User: The target is the plant RNA methyltransferase At5g10620: MQRPMPMKLVTVGKDRGAALENVALEYIKKIQRYCPFEEVQLRPNPKNSSDVPTQVSSEGERVMRSISTKDWVIILDERGKELTSEKFADLVADAGETGASAIVFCIGGPFGHGPQVRERANVSVKLSTMVLNHQIAFLVLLEQIYRAWTILRGEKYHH

The starting minibinder is: MSEEILKALQSLLRVFEDRVEDYDRDRKNGEDDKLIAAFLDALQAIIQQYVNQIIDSGNASPAEKDVVRRFKAAKDLFSKAKAL

A model of the two together, with the target as the first chain:
Amino acid sequence: MQRPMPMKLVTVGKDRGAALENVALEYIKKIQRYCPFEEVQLRPNPKNSSDVPTQVSSEGERVMRSISTKDWVIILDERGKELTSEKFADLVADAGETGASAIVFCIGGPFGHGPQVRERANVSVKLSTMVLNHQIAFLVLLEQIYRAWTILRGEKYHH
Amino acid sequence: MSEEILKALQSLLRVFEDRVEDYDRDRKNGEDDKLIAAFLDALQAIIQQYVNQIIDSGNASPAEKDVVRRFKAAKDLFSKAKAL
Repeated sequence: MQRPMPMKLVTVGKDRGAALENVALEYIKKIQRYCPFEEVQLRPNPKNSSDVPTQVSSEGERVMRSISTKDWVIILDERGKELTSEKFADLVADAGETGASAIVFCIGGPFGHGPQVRERANVSVKLSTMVLNHQIAFLVLLEQIYRAWTILRGEKYHH
Repeated sequence: MSEEILKALQSLLRVFEDRVEDYDRDRKNGEDDKLIAAFLDALQAIIQQYVNQIIDSGNASPAEKDVVRRFKAAKDLFSKAKAL
């Protein structure tokens, strides 16, 4: 029986509001039935916003501190591939076969990921909803992770 | 609105449409998944904000008009499914 690999979701952003947070917590509880799962929410860098590259690099350094060298890292990036629910489930399954210690999903700040995070990433996935609202992209990702688990375990959720 | 934002909105609308169809099917089978209903409420709120911007512009493109029409249809289906 395959041991479920821990998952971590690293986000850069501000408070999401109570209604969205409550829905997110319920999806996290559902995911936690399948594997250890935690979210790490990093605050945006509050100072020295005079240029975007410096802010993005500072945020990237903070994200890198949440990632170990043994992790399988999946970033949300506009250059990544948009996946069906079935292919997203394959992505999760494939990560479990890498020998990595955990799967780490990363959602960057408003200016995207730092170059160190992009270079570290094992896989890049596109979630177009990030352009509209980072908060809803967070929720959509959680729903996709839960759906991936139901597909992998052959459980009712989506045909 | 910009081409980038419109494409993202179309993508989110497709997710909303698909999940509403799943919810409607579940409701017709006597099920009521409260979590997916709350998820759909969240998506609806965001899409509504962008649809309102399209309507308020008074100068919607054909693609923008398509988004408005499809959203109204999916929102109506969601409302009817909730009432079952």

Expert: Every structure and outcome here is a model's prediction, and none is an experimental measurement.

User: The first trial is E4R+D26K, in the binder's first helix. Glu4 rests on target Val131, while Asp26 has no lasting contact.

Expert: The modelled interface improves, and this becomes the template for further substitutions. Arg4 keeps Val131 and forms a salt bridge with target Glu78. Lys26 meets target His158 and hydrogen-bonds to the backbone of Tyr157, and binder Asp22 pairs with target Arg147. The added polar contacts probably help, though neither substitution is isolated.

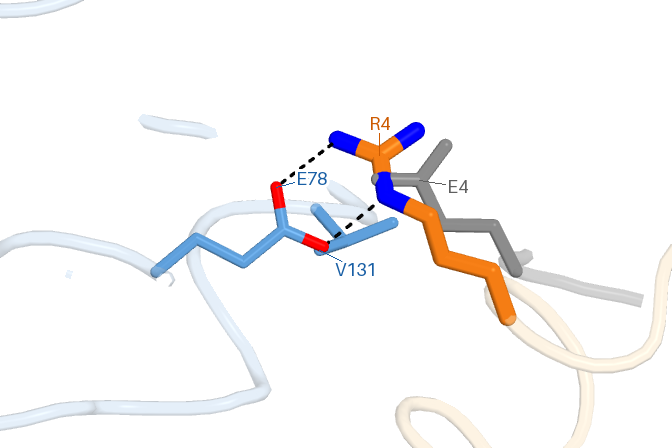
E4R beside target Glu78 and Val131, with the old side chain gray, the new one orange and target residues blue. These views use one predicted model apiece and draw its polar contacts as dashes; some don't hold up in repeat predictions, and the text doesn't count them.

User: What about R4Y+Y50K? Arg4 pairs with target Glu78. Tyr50, in the second helix, lies against target Leu132 and hydrogen-bonds to its backbone.

Expert: It scores below the template. Tyr4 trades the salt bridge for a hydrogen bond, and Lys50 only grazes Leu132. Losing either the charge pairing or the aromatic cover could be responsible.

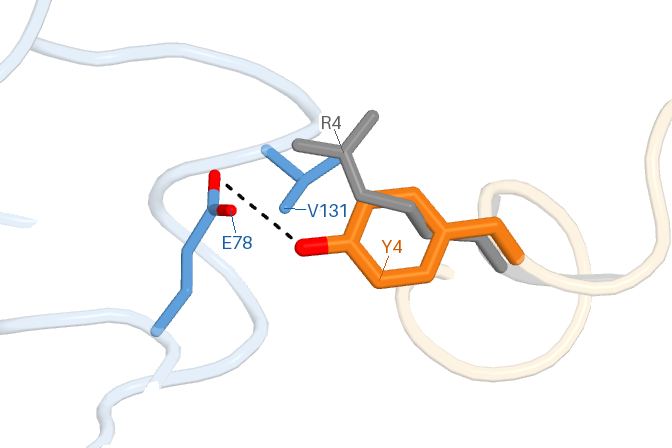
R4Y with target Glu78 and Val131.

User: L43F+I46M changes the second helix, where Leu43 touches target Ile136, and Ile46 touches both Asn133 and Ile136.

Expert: The modelled interface deteriorates sharply. Phe43 shifts to target Val140, and Met46 loses Asn133. The fit around Ile136 seems sensitive to side-chain shape.

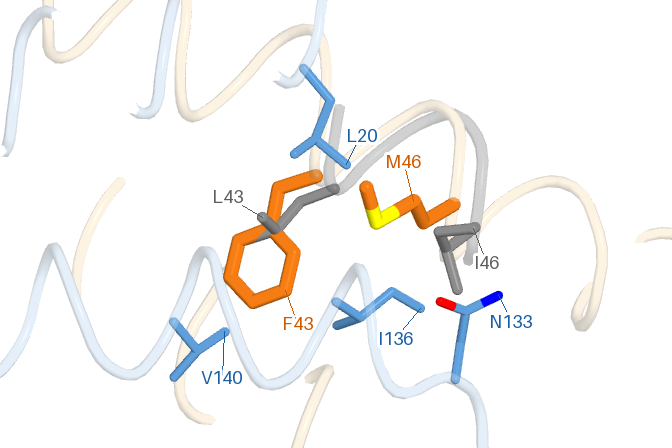
L43F+I46M among target Leu20, Asn133, Ile136 and Val140.

User: And R19D? Arg19, in the first helix, forms a salt bridge with target Glu143 but also presses against the similarly charged Arg147.

Expert: This scores far below the template. Asp19 pairs with Arg147, but now faces Glu143's negative charge. The bridge to Glu143, or arginine's reach, apparently matters more than relieving the original repulsion.

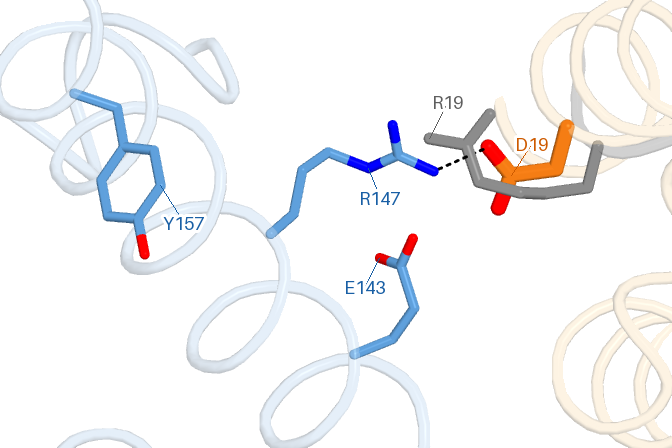
R19D near target Glu143, Arg147 and Tyr157.

User: In D33L+L35N, loop residue Asp33 has no regular partner, while Leu35 in the second helix nestles among target Val23, Glu26, Tyr27 and Lys30.

Expert: It falls far below the template. The binder cannot be placed reliably, so its new contacts are unknown. Polar asparagine plausibly suits Leu35's site poorly, although the loop substitution may contribute.

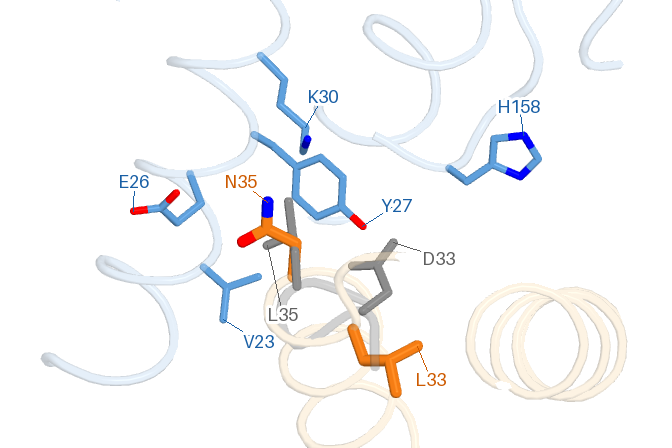
D33L+L35N laid onto the template's pose, near target Val23, Glu26, Tyr27 and Lys30.

User: What does E31S do? Glu31 sits in the loop without a stable target contact.

Expert: The modelled interface holds about level, and the template stays. Ser31 finds no partner either, and binder Leu35 loses target Val23 at little apparent cost.

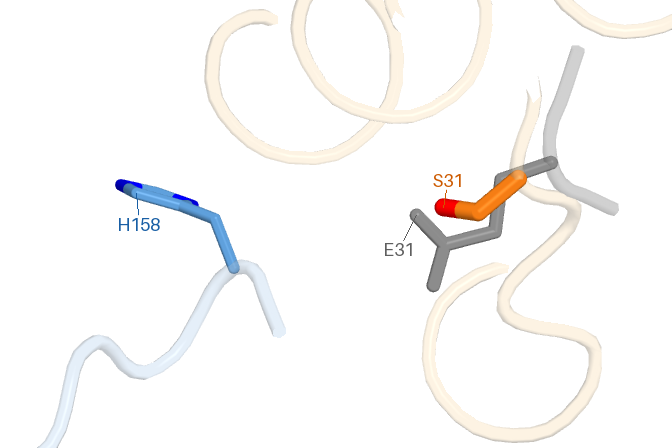
E31S with target His158.

User: R4Y+L9Q alters the first helix, where Arg4 contacts target Glu78 and Val131, and Leu9 touches Leu132.

Expert: The modelled interface deteriorates greatly. Tyr4 has no lasting contact, though Gln9 still reaches Leu132. Binder Ala8, Leu35 and Ile46 lose target Ser128, Val23 and Asn133 respectively, suggesting that the pair unsettles both helices.

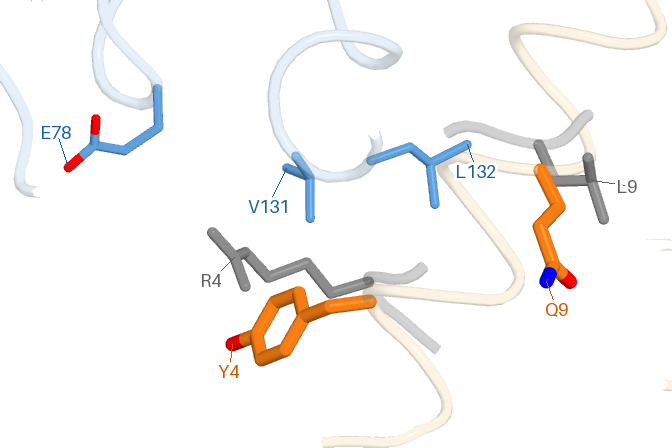
R4Y+L9Q beside target Glu78, Val131 and Leu132.

User: How about A38G+A42F, in the second helix? Ala38 just brushes target Val23, and Ala42 scarcely reaches Ile136 and Leu139.

Expert: That scores below the template, even though Phe42 contacts target Ala19, Leu20, Val23 and Leu139. Binder Leu9 loses target Leu132. Glycine may loosen the helix, or the ring may be too bulky.

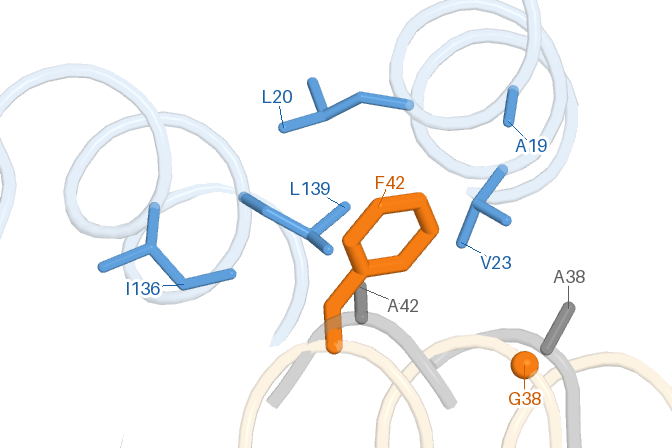
A38G+A42F with target Ala19, Leu20, Val23 and Leu139.

User: And I36L? Ile36, in the second helix, lightly touches target Tyr27.

Expert: It scores above the template and replaces it. Leu36 only skims target Tyr27 and Tyr157, so the contacts do not explain the gain.

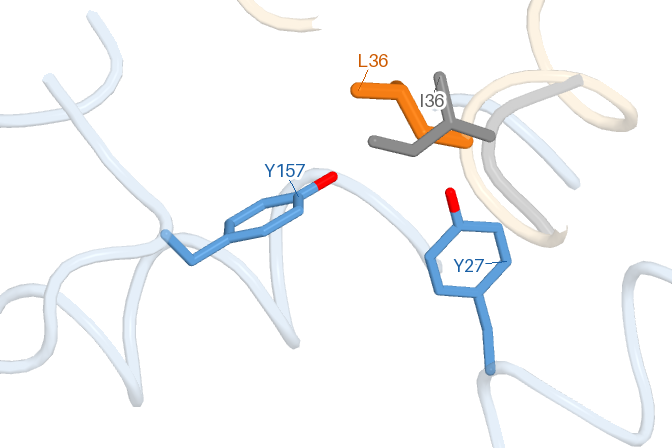
I36L near target Tyr27 and Tyr157.

User: L43W replaces the leucine lying against target Ile136.

Expert: The result is far below the template. Trp43 hardly meets Ile136, and binder Ser11 loses its hydrogen bond to target Glu82. The large ring probably fits badly, as phenylalanine may have here.

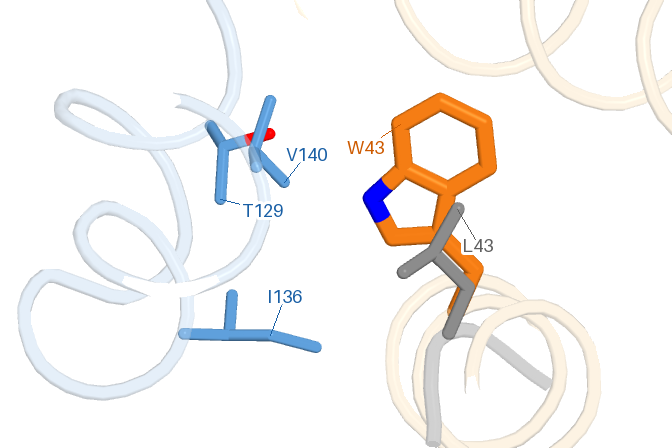
L43W with target Thr129, Ile136 and Val140.

User: What about D18L+I46M? Asp18, in the first helix, grazes target His159, and Ile46 rests on Asn133 and Ile136.

Expert: It scores about the same and is not kept. Leu18 has no steady partner, Met46 retains both contacts, and binder Arg4 stops packing against target Glu78. Methionine looks tolerable, pointing to L43F as the likelier problem in L43F+I46M.

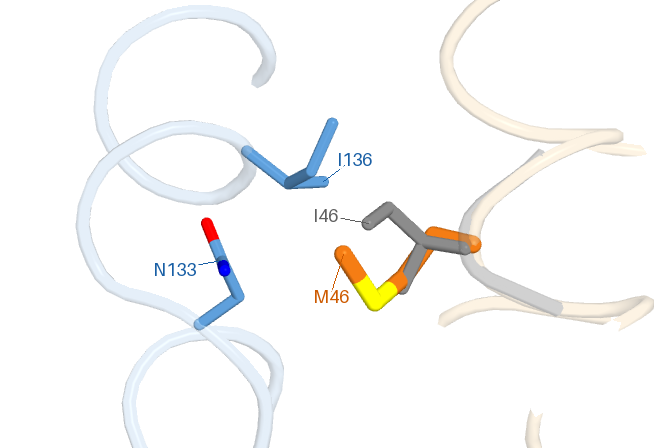
I46M beside target Asn133 and Ile136.

User: In A42I+I46F, Ala42 starts at the edge of target Ile136 and Leu139, with Ile46 against Asn133 and Ile136.

Expert: The modelled interface improves, and both substitutions enter the template. Ile42 contacts target Leu20, Val23 and Leu139, while Phe46 keeps the old partners and adds Leu132. Together, their broader hydrophobic cover seems to outweigh two losses: binder Arg4's packing against target Glu78, and binder Tyr50's hydrogen bond.

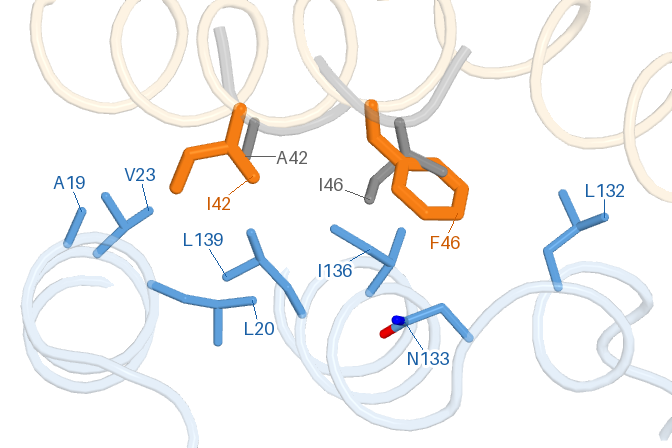
A42I+I46F among target Leu20, Val23, Leu132, Asn133, Ile136 and Leu139.

User: And R27M? Arg27, in the first helix, makes no consistent target contact.

Expert: There is no real change, so the template stands. Met27 also stays clear of the target, which probably explains it.

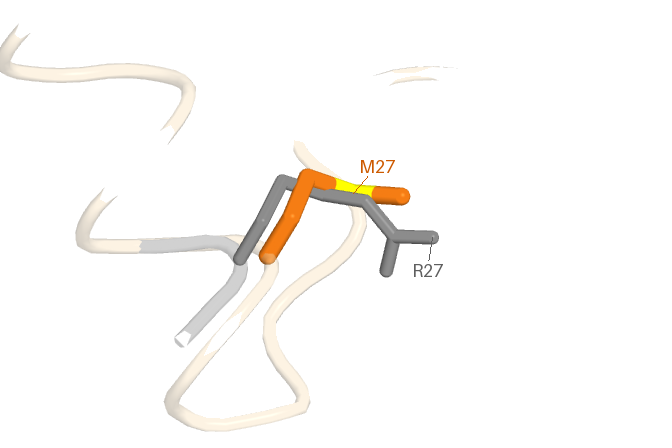
R27M, with no target residue close enough to draw.

User: A38L enlarges the alanine that brushes target Val23.

Expert: It scores level with the template and is dropped. Leu38 still only brushes Val23, so the extra bulk seems unused.

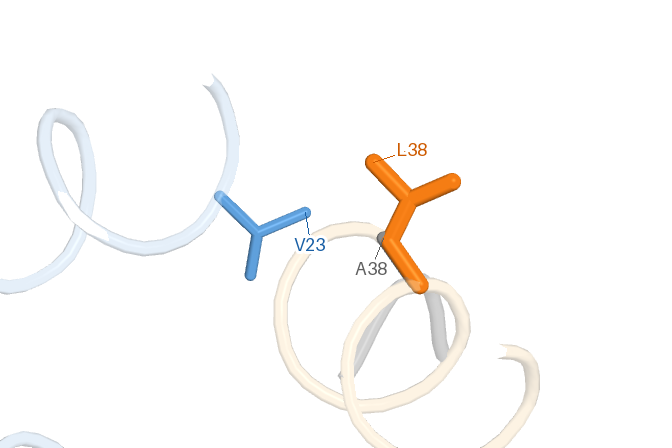
A38L beside target Val23.

User: What of A8V+R25H, in the first helix? Ala8 sits against target Ser128, Val131 and Leu132, and Arg25 against His159.

Expert: The modelled interface deteriorates. Both positions keep their partners, but target Leu132 gains binder Ile5 and loses binder Leu12. Valine may nudge the helix out of a close fit, though His25 could also be responsible.

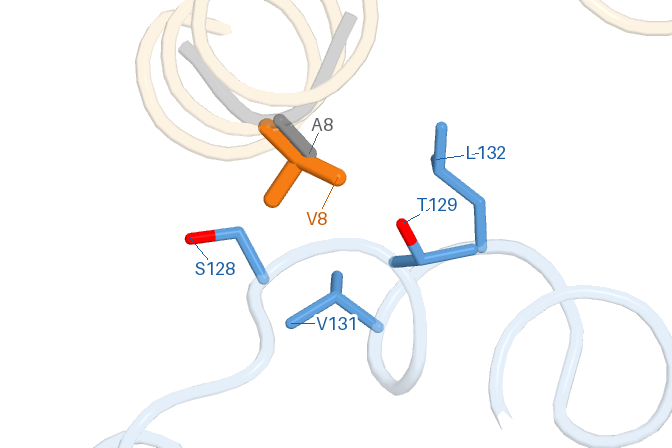
A8V with target Ser128, Thr129, Val131 and Leu132.

User: Y50F removes the hydroxyl from Tyr50, which lies on target Leu132.

Expert: The two score alike, and the template keeps tyrosine. Phe50 preserves the contact. With the hydrogen bond already gone, the ring appears sufficient.

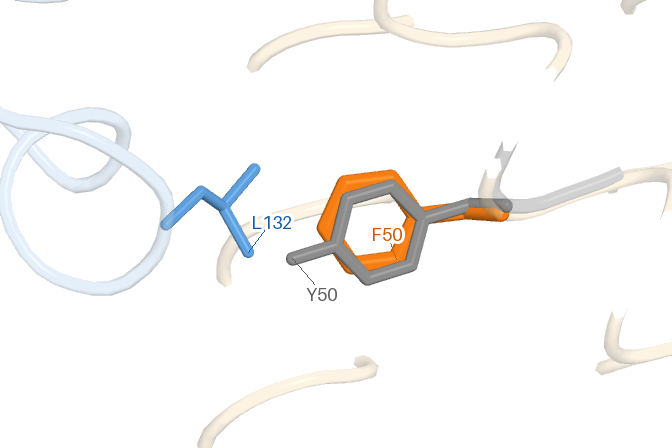
Y50F beside target Leu132.

User: Which design is best overall, and what does this target want?

Expert: The template carrying E4R+D26K+I36L+A42I+I46F scores far above the start, with a confidently predicted interface: MSERILKALQSLLRVFEDRVEDYDRKRKNGEDDKLLAAFLDILQAFIQQYVNQIIDSGNASPAEKDVVRRFKAAKDLFSKAKAL

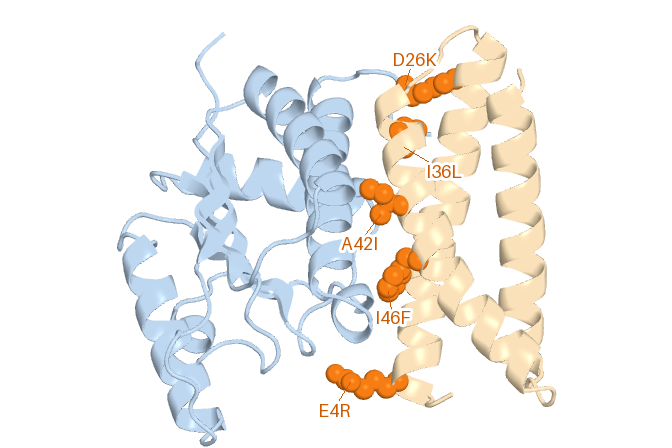
The final complex, with the target pale blue, the binder pale orange and side chains differing from the start as orange spheres.

The predictions favor a well-fitted hydrophobic face on the binder's second helix. Leu35, Phe39 and Ile42 cover the target around Val23, Tyr27 and Leu139, while aromatic rings at 46 and 50 meet target Leu132. Phe39 is never varied, and Ile42 and Phe46 are supported only as a pair. Leucine is preferred at 36 and 43.

On the first helix, they favor small Ala8 and nonpolar Leu12 against target Leu132, with polar contacts nearby: binder Ser11, Arg19 and Asp22 meet target Glu82, Glu143 and Arg147 respectively. Long, positive side chains at 4 and 26 jointly score above acidic ones.

The predictions argue against bulky rings at binder position 43 and aspartate at 19. Paired substitutions also cast doubt on polar residues at 9 and 35, tyrosine at 4, lysine at 50, A38G+A42F and A8V+R25H. Larger or more hydrophobic side chains that hardly reach the target, as at 18, 27 and 38, bring no evident gain.